The target is a glutaredoxin family protein from Macrococcus sp. DPC7161.

Target sequence: MILFTQPNCGLCVDAKIQLDLIKEELKSQSLEIEEINIQTNEDLLQQYMLRVPVLIYRDHIIQEGNIDFVTVLDKLKSLT

Starting nanobody, numbered sequentially along the chain: QVKLQESGGGLVQPGESLTLSCAVSVRGYKIIMLGWYRQAPGKQREMVASIVSGYHRMYLDSVKGRFTVSRDNTKNTVKLQMNSLKPEDTAIYYCNAWAKRGDEYDNYWGQGTQVTVSS

Predicted complex (target, then binder):
Amino acid sequence: MILFTQPNCGLCVDAKIQLDLIKEELKSQSLEIEEINIQTNEDLLQQYMLRVPVLIYRDHIIQEGNIDFVTVLDKLKSLT
Amino acid sequence: QVKLQESGGGLVQPGESLTLSCAVSVRGYKIIMLGWYRQAPGKQREMVASIVSGYHRMYLDSVKGRFTVSRDNTKNTVKLQMNSLKPEDTAIYYCNAWAKRGDEYDNYWGQGTQVTVSS
């Protein structure tokens, strides 16, 4: 999974907390999350700075802005 | 070390198609983004299409639905399929890799390939 984030982002902190709970729920699947700080790349910044956090799996946006345990789990189940 | 080599540019008529290819050689880096930029005369270089973490595709709005970026892991190449080409697509197209080693990020560029769509 990809998580686009930026520094000083309260929703990004909240998203990481939710994703930690999701990783524990799905530990048997060895879910990997790559966090990408959008400020390290100008094209990422331009695309995502008003949208972060953005969670992506298999080229699908799972959620953005508010990332919650129930919605993410339901969408991951429908894509697997 | 990251080395990139483009091919497939040329002169075409409006509405025609081209496929650009980029041979990728990487050692000691993790490629985070791999894709294509273009630069038209008198304009800034712009991202056209990129693959993030090997699977998430991003496109410039003006090329969505016409261009497709893909990666062939068997041949270690990234391709740009360009359909319904317009004169506005005329530019030098560059293969680009944004790659990480430790905490450092570097951009790597090919030499560029000219795409010309006659008016």

Every structure here is a prediction, and each verdict on binding was computed from those structures rather than measured.

## Variant 1: Tyr55 and His56

Tyr55→Met and His56→Arg, neighbours in the binder's CDR2, were together predicted to be very harmful. In the starting design, which served as the template, Tyr55 hydrogen-bonded to the backbone of target Ile2 and lay against Ile2 and Arg58. His56 touched target Phe4 and Ile56 and hydrogen-bonded to Tyr48 and Asp59. The variant could not be placed reliably on the target. Flexible chains may be poor substitutes for these rings, though neither swap can be blamed individually.

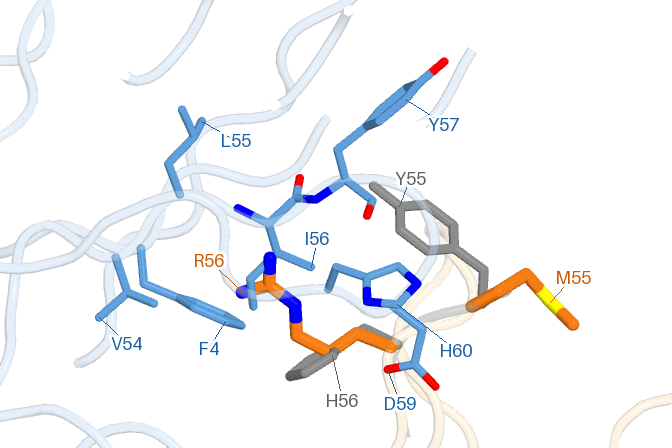
His56→Arg and Tyr55→Met laid onto the template's pose, with old side chains in gray, new ones in orange and target residues, including Phe4, Ile56 and Asp59, in blue. Only one of the repeated predictions is pictured each time, with dashes for its possible hydrogen bonds; the text goes by what most predictions agree on, which may be fewer bonds.

## Variant 2: Lys30 and Trp98

Pairing Lys30→Tyr in CDR1 with Trp98→Val in CDR3 also did severe harm to predicted binding. Lys30 had formed a salt bridge with target Glu34, while Trp98 had rested on target Thr40 and Asn41. Tyrosine carries no positive charge and valine covers far less surface than tryptophan, but no dependable binding mode emerged to show which loss mattered.

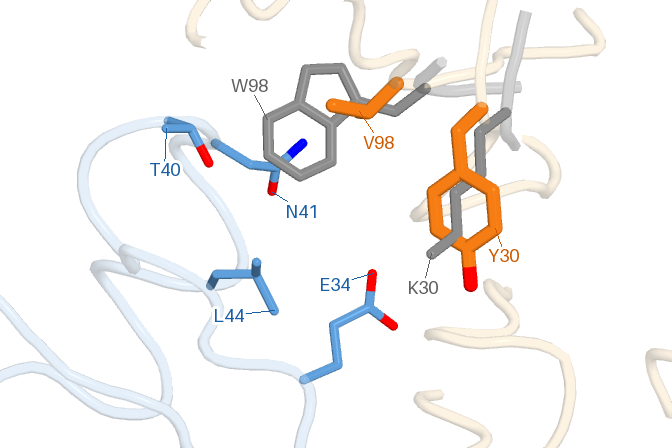
Trp98→Val and Lys30→Tyr with target Glu34, Thr40, Asn41 and Leu44.

## Variant 3: Ile32, Ser53 and Tyr55

Ile32→Leu in CDR1, with Ser53→Lys and Tyr55→Asn in CDR2, was predicted to be strongly harmful. Ile32 had only grazed target Glu34 and Ile36, whereas Ser53 had touched Ile2 and hydrogen-bonded to Glu34. The variant's position on the target was uncertain. Adding a long charged chain and removing the Tyr55 ring could each have disturbed the packing around target Ile2.

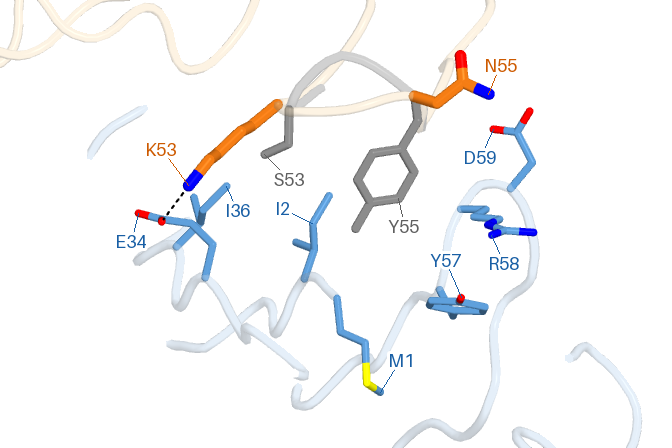
Tyr55→Asn and Ser53→Lys near target Ile2, Glu34 and Arg58.

## Variant 4: Tyr105

On its own, Tyr105→Ile in CDR3 came out as very harmful in the prediction. The tyrosine had leaned on target Thr40, in a helix, and with isoleucine no convincing complex formed. A branched aliphatic chain may lack the reach or flat face needed here, although that modest contact hardly explains so large an effect.

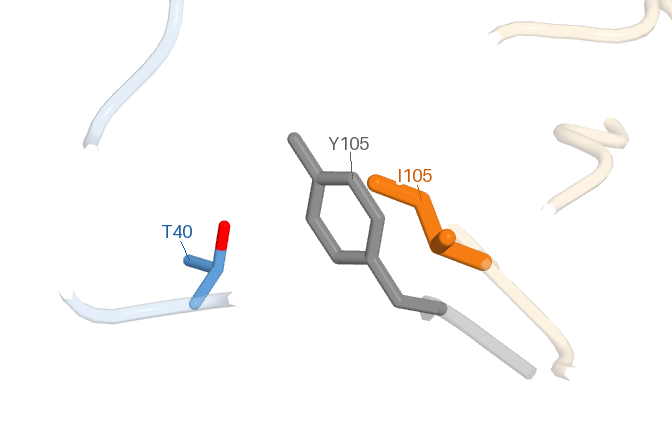
Tyr105→Ile superimposed on the template's pose beside target Thr40.

## Variant 5: Lys30

The CDR1 swap Lys30→Asn was predicted to be harmless, with no real gain either. The salt bridge to target Glu34 disappeared, and the shorter, neutral asparagine only brushed that residue. This suggests the charge pair contributed little, as is common when a salt bridge must compete with water. The template kept its lysine.

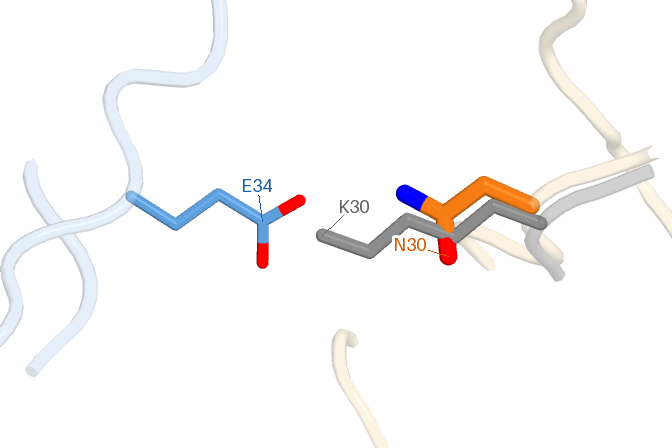
Lys30→Asn next to target Glu34.

## Variant 6: Ile32, Arg57 and Tyr105

Predicted binding suffered badly from Ile32→His, Arg57→Gln and Tyr105→Phe, one swap in each CDR. Binder Arg57 had held target Asp59 through both a salt bridge and a backbone hydrogen bond, and glutamine cannot supply the charge. The other swaps put a polar ring near target Ile36 and removed a hydroxyl from the residue facing Thr40. Without a trustworthy model of the complex, their effects could not be separated.

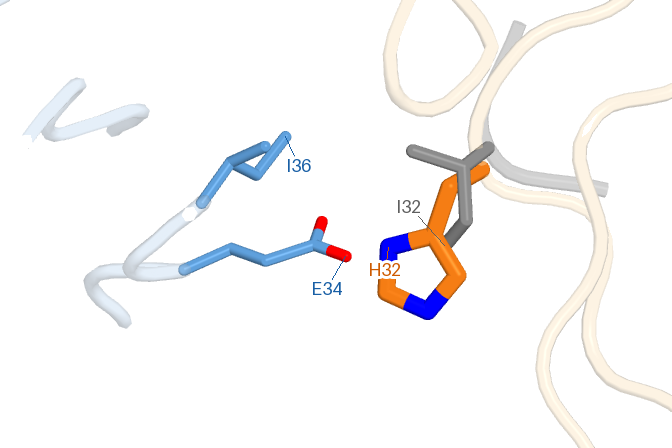
Ile32→His with target Glu34 and Ile36.

## Variant 7: Tyr55

Tyr55→Asp, alone in CDR2, was predicted to be highly harmful. A short carboxylate replaced the ring that had lain against target Ile2 and Arg58, and the nanobody no longer settled into a clear orientation. Aspartate might seem a natural partner for Arg58, but the ring's packing and its hydrogen bond to the target backbone were apparently worth more.

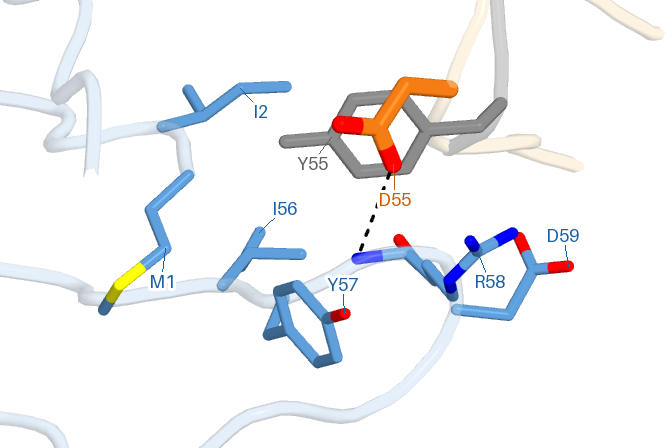
Tyr55→Asp among target Met1, Ile2, Arg58 and Asp59.

## Variant 8: Tyr55, Tyr59 and Tyr105

The prediction for Tyr55→Arg and Tyr59→Phe in CDR2, plus Tyr105→Gly in CDR3, was one of severe harm. Binder Tyr59 had no consistent partner, but the other tyrosines had covered target Ile2, Arg58 and Thr40. No reliable complex was obtained. Both contacting positions had already been sensitive to single swaps, making them the likelier causes.

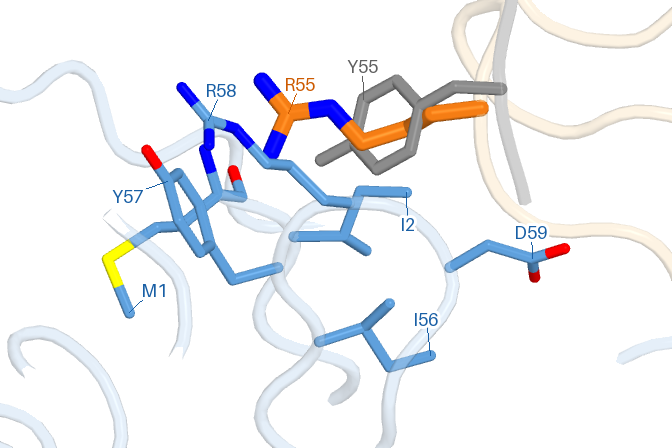
Tyr55→Arg overlaid on the template's pose near target Ile2, Arg58 and Asp59.

## Variant 9: Arg57, Tyr59 and Tyr105

Arg57→Ile and Tyr59→Ala in CDR2, together with Tyr105→Phe in CDR3, were predicted to be very harmful. Isoleucine cannot reproduce the salt bridge to target Asp59, and alanine might have weakened the loop's internal support. The binding geometry was unresolved. As in variant 6, Tyr105→Phe came with the loss of binder Arg57, so whether phenylalanine alone would suit target Thr40 remained open.

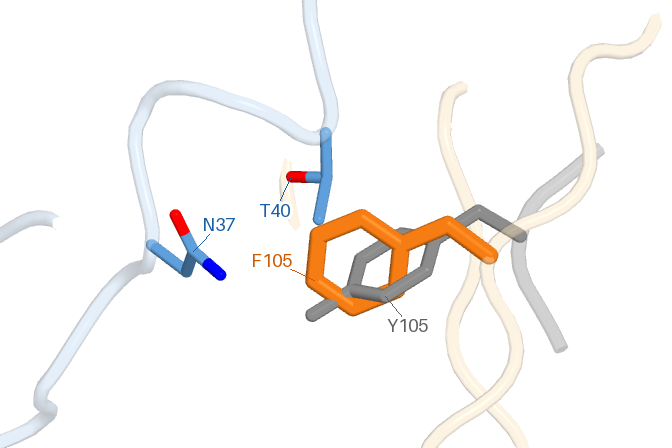
Tyr105→Phe beside target Asn37 and Thr40.

## Variant 10: Lys30, Ser53 and Trp98

Across the three CDRs, Lys30→Arg, Ser53→Trp and Trp98→Tyr did great harm to modelled binding. Arginine preserved the charge that had paired with target Glu34, and tyrosine preserved a ring where Trp98 had met target Thr40 and Asn41. The most drastic change was tryptophan at 53, which may have crowded target Ile2 and Glu34. That is only a guess, since the variant had no well-defined placement.

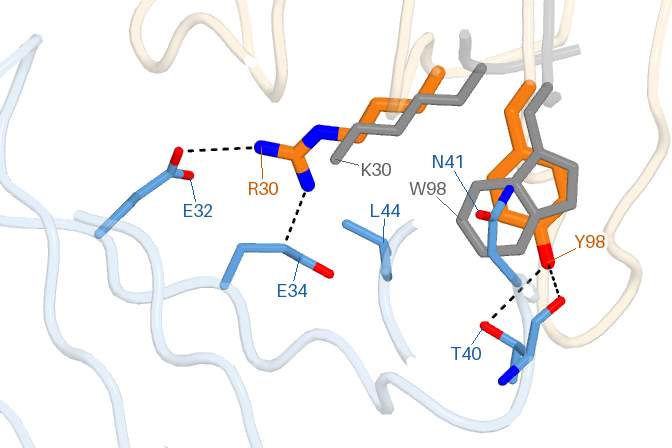
Trp98→Tyr and Lys30→Arg with target Glu34, Thr40, Asn41 and Leu44.

## Variant 11: Met58

Met58→Phe in CDR2 was predicted to be harmful, though less dramatically. The methionine had nestled against Leu44, Gln47 and Tyr48 on a target helix, while the phenylalanine variant could not be positioned with confidence. Both side chains are hydrophobic, so shape was probably the issue: a flexible chain can follow a helical surface that a rigid ring cannot.

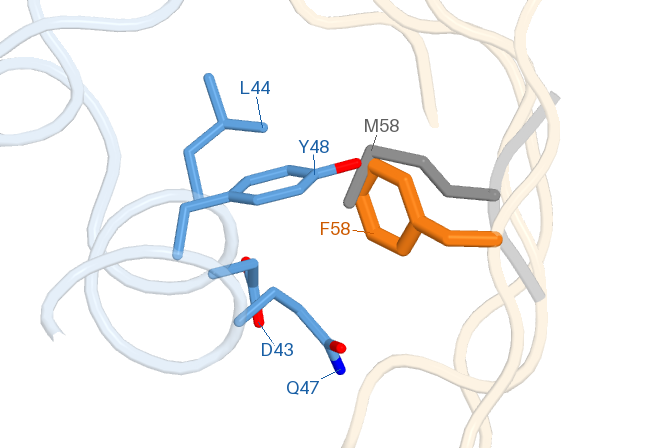
Met58→Phe facing target Asp43, Leu44, Gln47 and Tyr48.

## Variant 12: Met33

In CDR1, Met33→Leu harmed predicted binding. Leucine still touched target Leu44, as methionine had, but the hydrogen bond between binder Ser53 and target Glu34 was lost. The branched side chain may have shifted the fit enough to be felt elsewhere, although that missing bond need not have caused the decline.

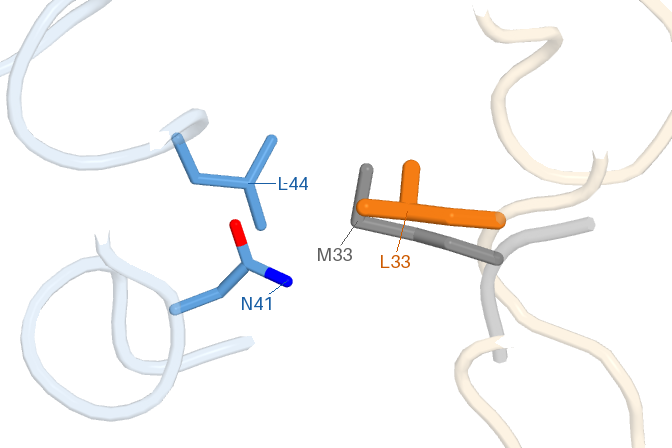
Met33→Leu with target Asn41 and Leu44.

## Variant 13: His56

His56→Asn in CDR2 was predicted to be severely harmful. Asparagine can mimic some of histidine's hydrogen bonding, here to target Tyr48 and Asp59, but offers little surface to target Phe4 and Ile56. No credible binding mode remained, suggesting that this hydrophobic patch needed more than a small polar group.

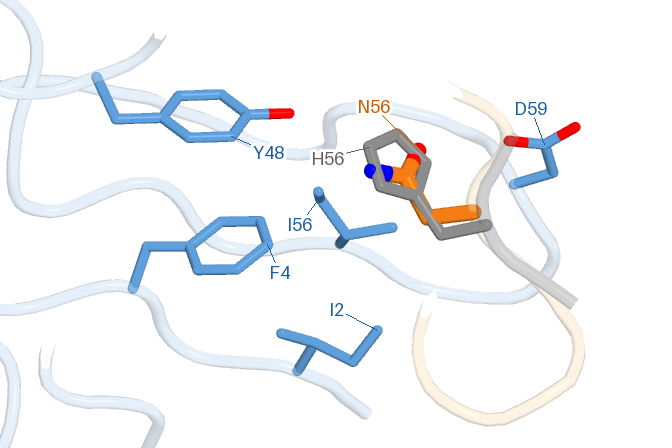
His56→Asn placed on the template's pose amid target Phe4, Tyr48, Ile56 and Asp59.

## Variant 14: Ser53

Ser53→Met in CDR2 was predicted to be helpful. Methionine gave up the hydrogen bond to target Glu34 and lay against both that residue and Ile2. Elsewhere, binder Ile32 and Trp98 gained packing with target Ile36, and binder Lys100 formed a salt bridge with Glu34. Target Asp59 lost its hydrogen bonds to binder His56 and the Arg57 backbone. The broader packing seems to have outweighed those losses, and this variant became the template.

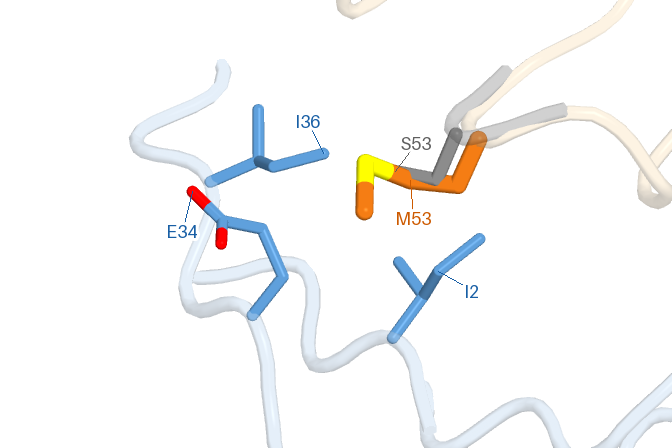
Ser53→Met near target Ile2, Glu34 and Ile36.

## Variant 15: Gly28, Met53 and His56

Gly28→Asp in CDR1, with Met53→Thr and His56→Tyr in CDR2, helped predicted binding further. Position 28 made no lasting contact before or after, and Thr53 still touched target Ile2 and Glu34. Tyr56 retained histidine's contacts with target Phe4 and Ile56 and its hydrogen bond to Tyr48, while also reaching Ile2, Asp59 and Ile61.

Binder Arg57 regained its backbone hydrogen bond to target Asp59, and binder Tyr55 switched its bond from the backbone of target Ile2 to that of Met1. Fuller coverage of the hydrophobic patch by Tyr56 is a plausible explanation, but no variant isolated it. All three swaps entered the template.

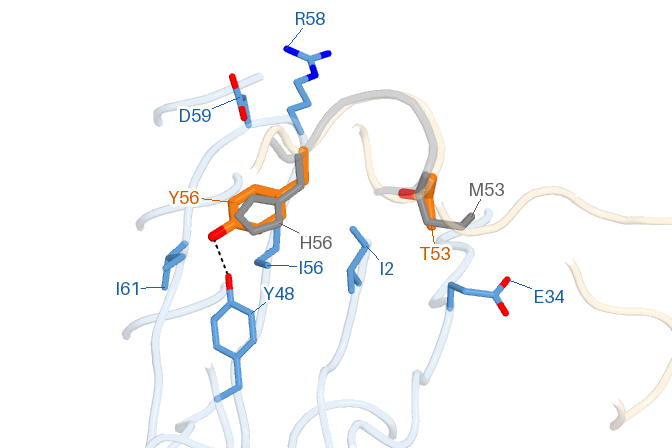
His56→Tyr and Met53→Thr with target Ile2, Glu34, Tyr48, Ile56 and Ile61.

## Variant 16: Tyr55

Applied to the updated template, Tyr55→Asp was again predicted to be very harmful. This time the contacts could be followed. Aspartate still touched target Arg58 but lost the packing with Ile2 and the hydrogen bond to the Met1 backbone, and binder Met58 came away from target Gln47. This supports the idea that tyrosine's length and nonpolar ring anchored CDR2 to the target's first strand.

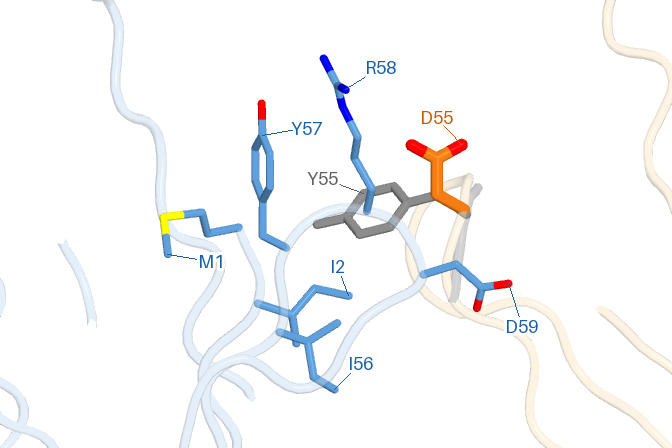
Tyr55→Asp beside target Met1, Ile2 and Arg58.

## Variant 17: Thr53 and Trp98

The combination of Thr53→Ser in CDR2 and Trp98→Phe in CDR3 was predicted to be helpful. The restored serine touched target Ile2 and hydrogen-bonded to Glu34 again. Trp98 had by now spread over target Ile36, Thr40, Asn41 and Leu44, whereas phenylalanine met only Thr40 and Asn41. Binder Tyr55 recovered its bond to the target Ile2 backbone, and binder Lys100 lost its salt bridge to Glu34.

Smaller side chains may have let the hydrogen bonds along the target's strands form more comfortably, though the credit cannot be divided. Both swaps were carried forward.

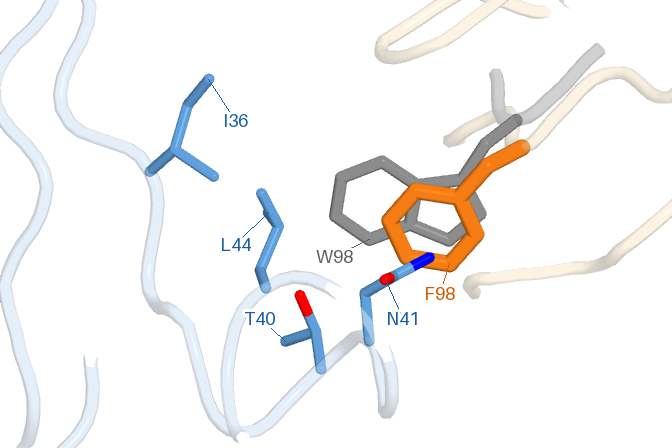
Trp98→Phe with target Ile36, Thr40, Asn41 and Leu44.

## Variant 18: Tyr29 and Lys100

Tyr29→Leu in CDR1 and Lys100→Arg in CDR3 appeared harmless, leaving predicted binding about level. Neither position engaged the target consistently with either side chain, which probably accounts for the indifference. The template stayed as it was.

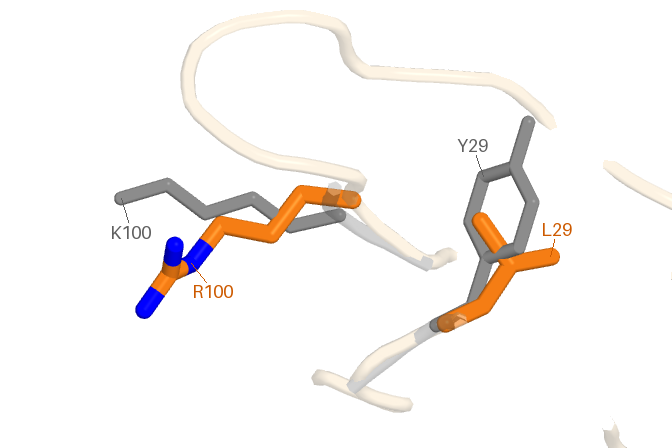
Tyr29→Leu and Lys100→Arg, with no target residue near enough to draw.

## Variant 19: Ile32, Tyr56 and Phe98

Together, Ile32→Asp, Tyr56→Phe and Phe98→Leu, one in each CDR, were predicted to be highly harmful. Asp32 still touched target Ile36, setting a charge against a hydrophobic side chain. Phe56 kept target Phe4 and Ile56 but lost Asp59, Ile61 and, having no hydroxyl, the hydrogen bond to Tyr48. Leu98 reached only target Thr40. Target Asn41 gained a contact with binder Met33 and a hydrogen bond to framework Tyr37, evidently without making up the difference. Any of the swaps could have contributed, and none was kept.

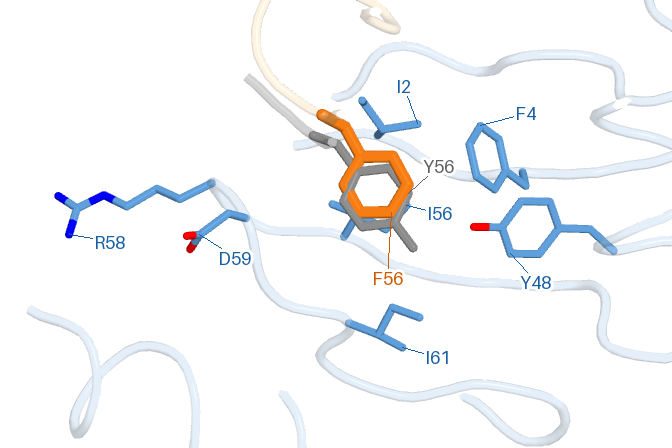
Tyr56→Phe among target Phe4, Tyr48, Ile56, Asp59 and Ile61.

## The resulting design

The best design was variant 17, predicted to bind far better than the starting nanobody. It differed from the start by Gly28→Asp, His56→Tyr and Trp98→Phe, since position 53 had passed through methionine and threonine and returned to serine.

Final sequence: QVKLQESGGGLVQPGESLTLSCAVSVRDYKIIMLGWYRQAPGKQREMVASIVSGYYRMYLDSVKGRFTVSRDNTKNTVKLQMNSLKPEDTAIYYCNAFAKRGDEYDNYWGQGTQVTVSS

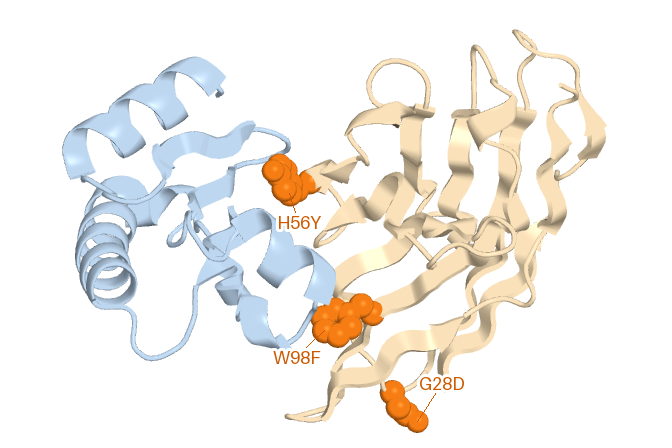
The whole final complex, with the target in pale blue, the binder in pale orange and side chains that differ from the start as orange spheres.

## What this target wants

The predictions favor an interface built around the binder's CDR2. Tyr55 covers target Ile2 and Arg58 while hydrogen-bonding to the backbone of Met1 and Ile2. Position 56 appears to want a ring that can also hydrogen-bond, with tyrosine spanning target Phe4, Ile56 and Ile61 and reaching Tyr48. Binder Arg57 pairs with target Asp59, and flexible Met58 suits the helix at Leu44, Gln47 and Tyr48. Position 53 is more accommodating, as serine, methionine and threonine each appeared in an improved design.

Around that core, the favored binder has Met33 against target Leu44, Ile32 against Ile36, and aromatic rings at 98 and 105 over Thr40. Binder Val52 on target Ile2 and Phe4, and framework Tyr37 and Met47 on target Asp43, also make contact but were never varied. Binder positions 29, 30 and 100 each tolerated a swap without predicted benefit.

The predictions argue most clearly against aspartate at 55, asparagine at 56 and isoleucine at 105, and less strongly against phenylalanine at 58 and leucine at 33. Polar residues at 32, lysine or tryptophan at 53, aliphatic residues at 98 and the loss of Arg57 also deserve caution, although they were seen only alongside other swaps.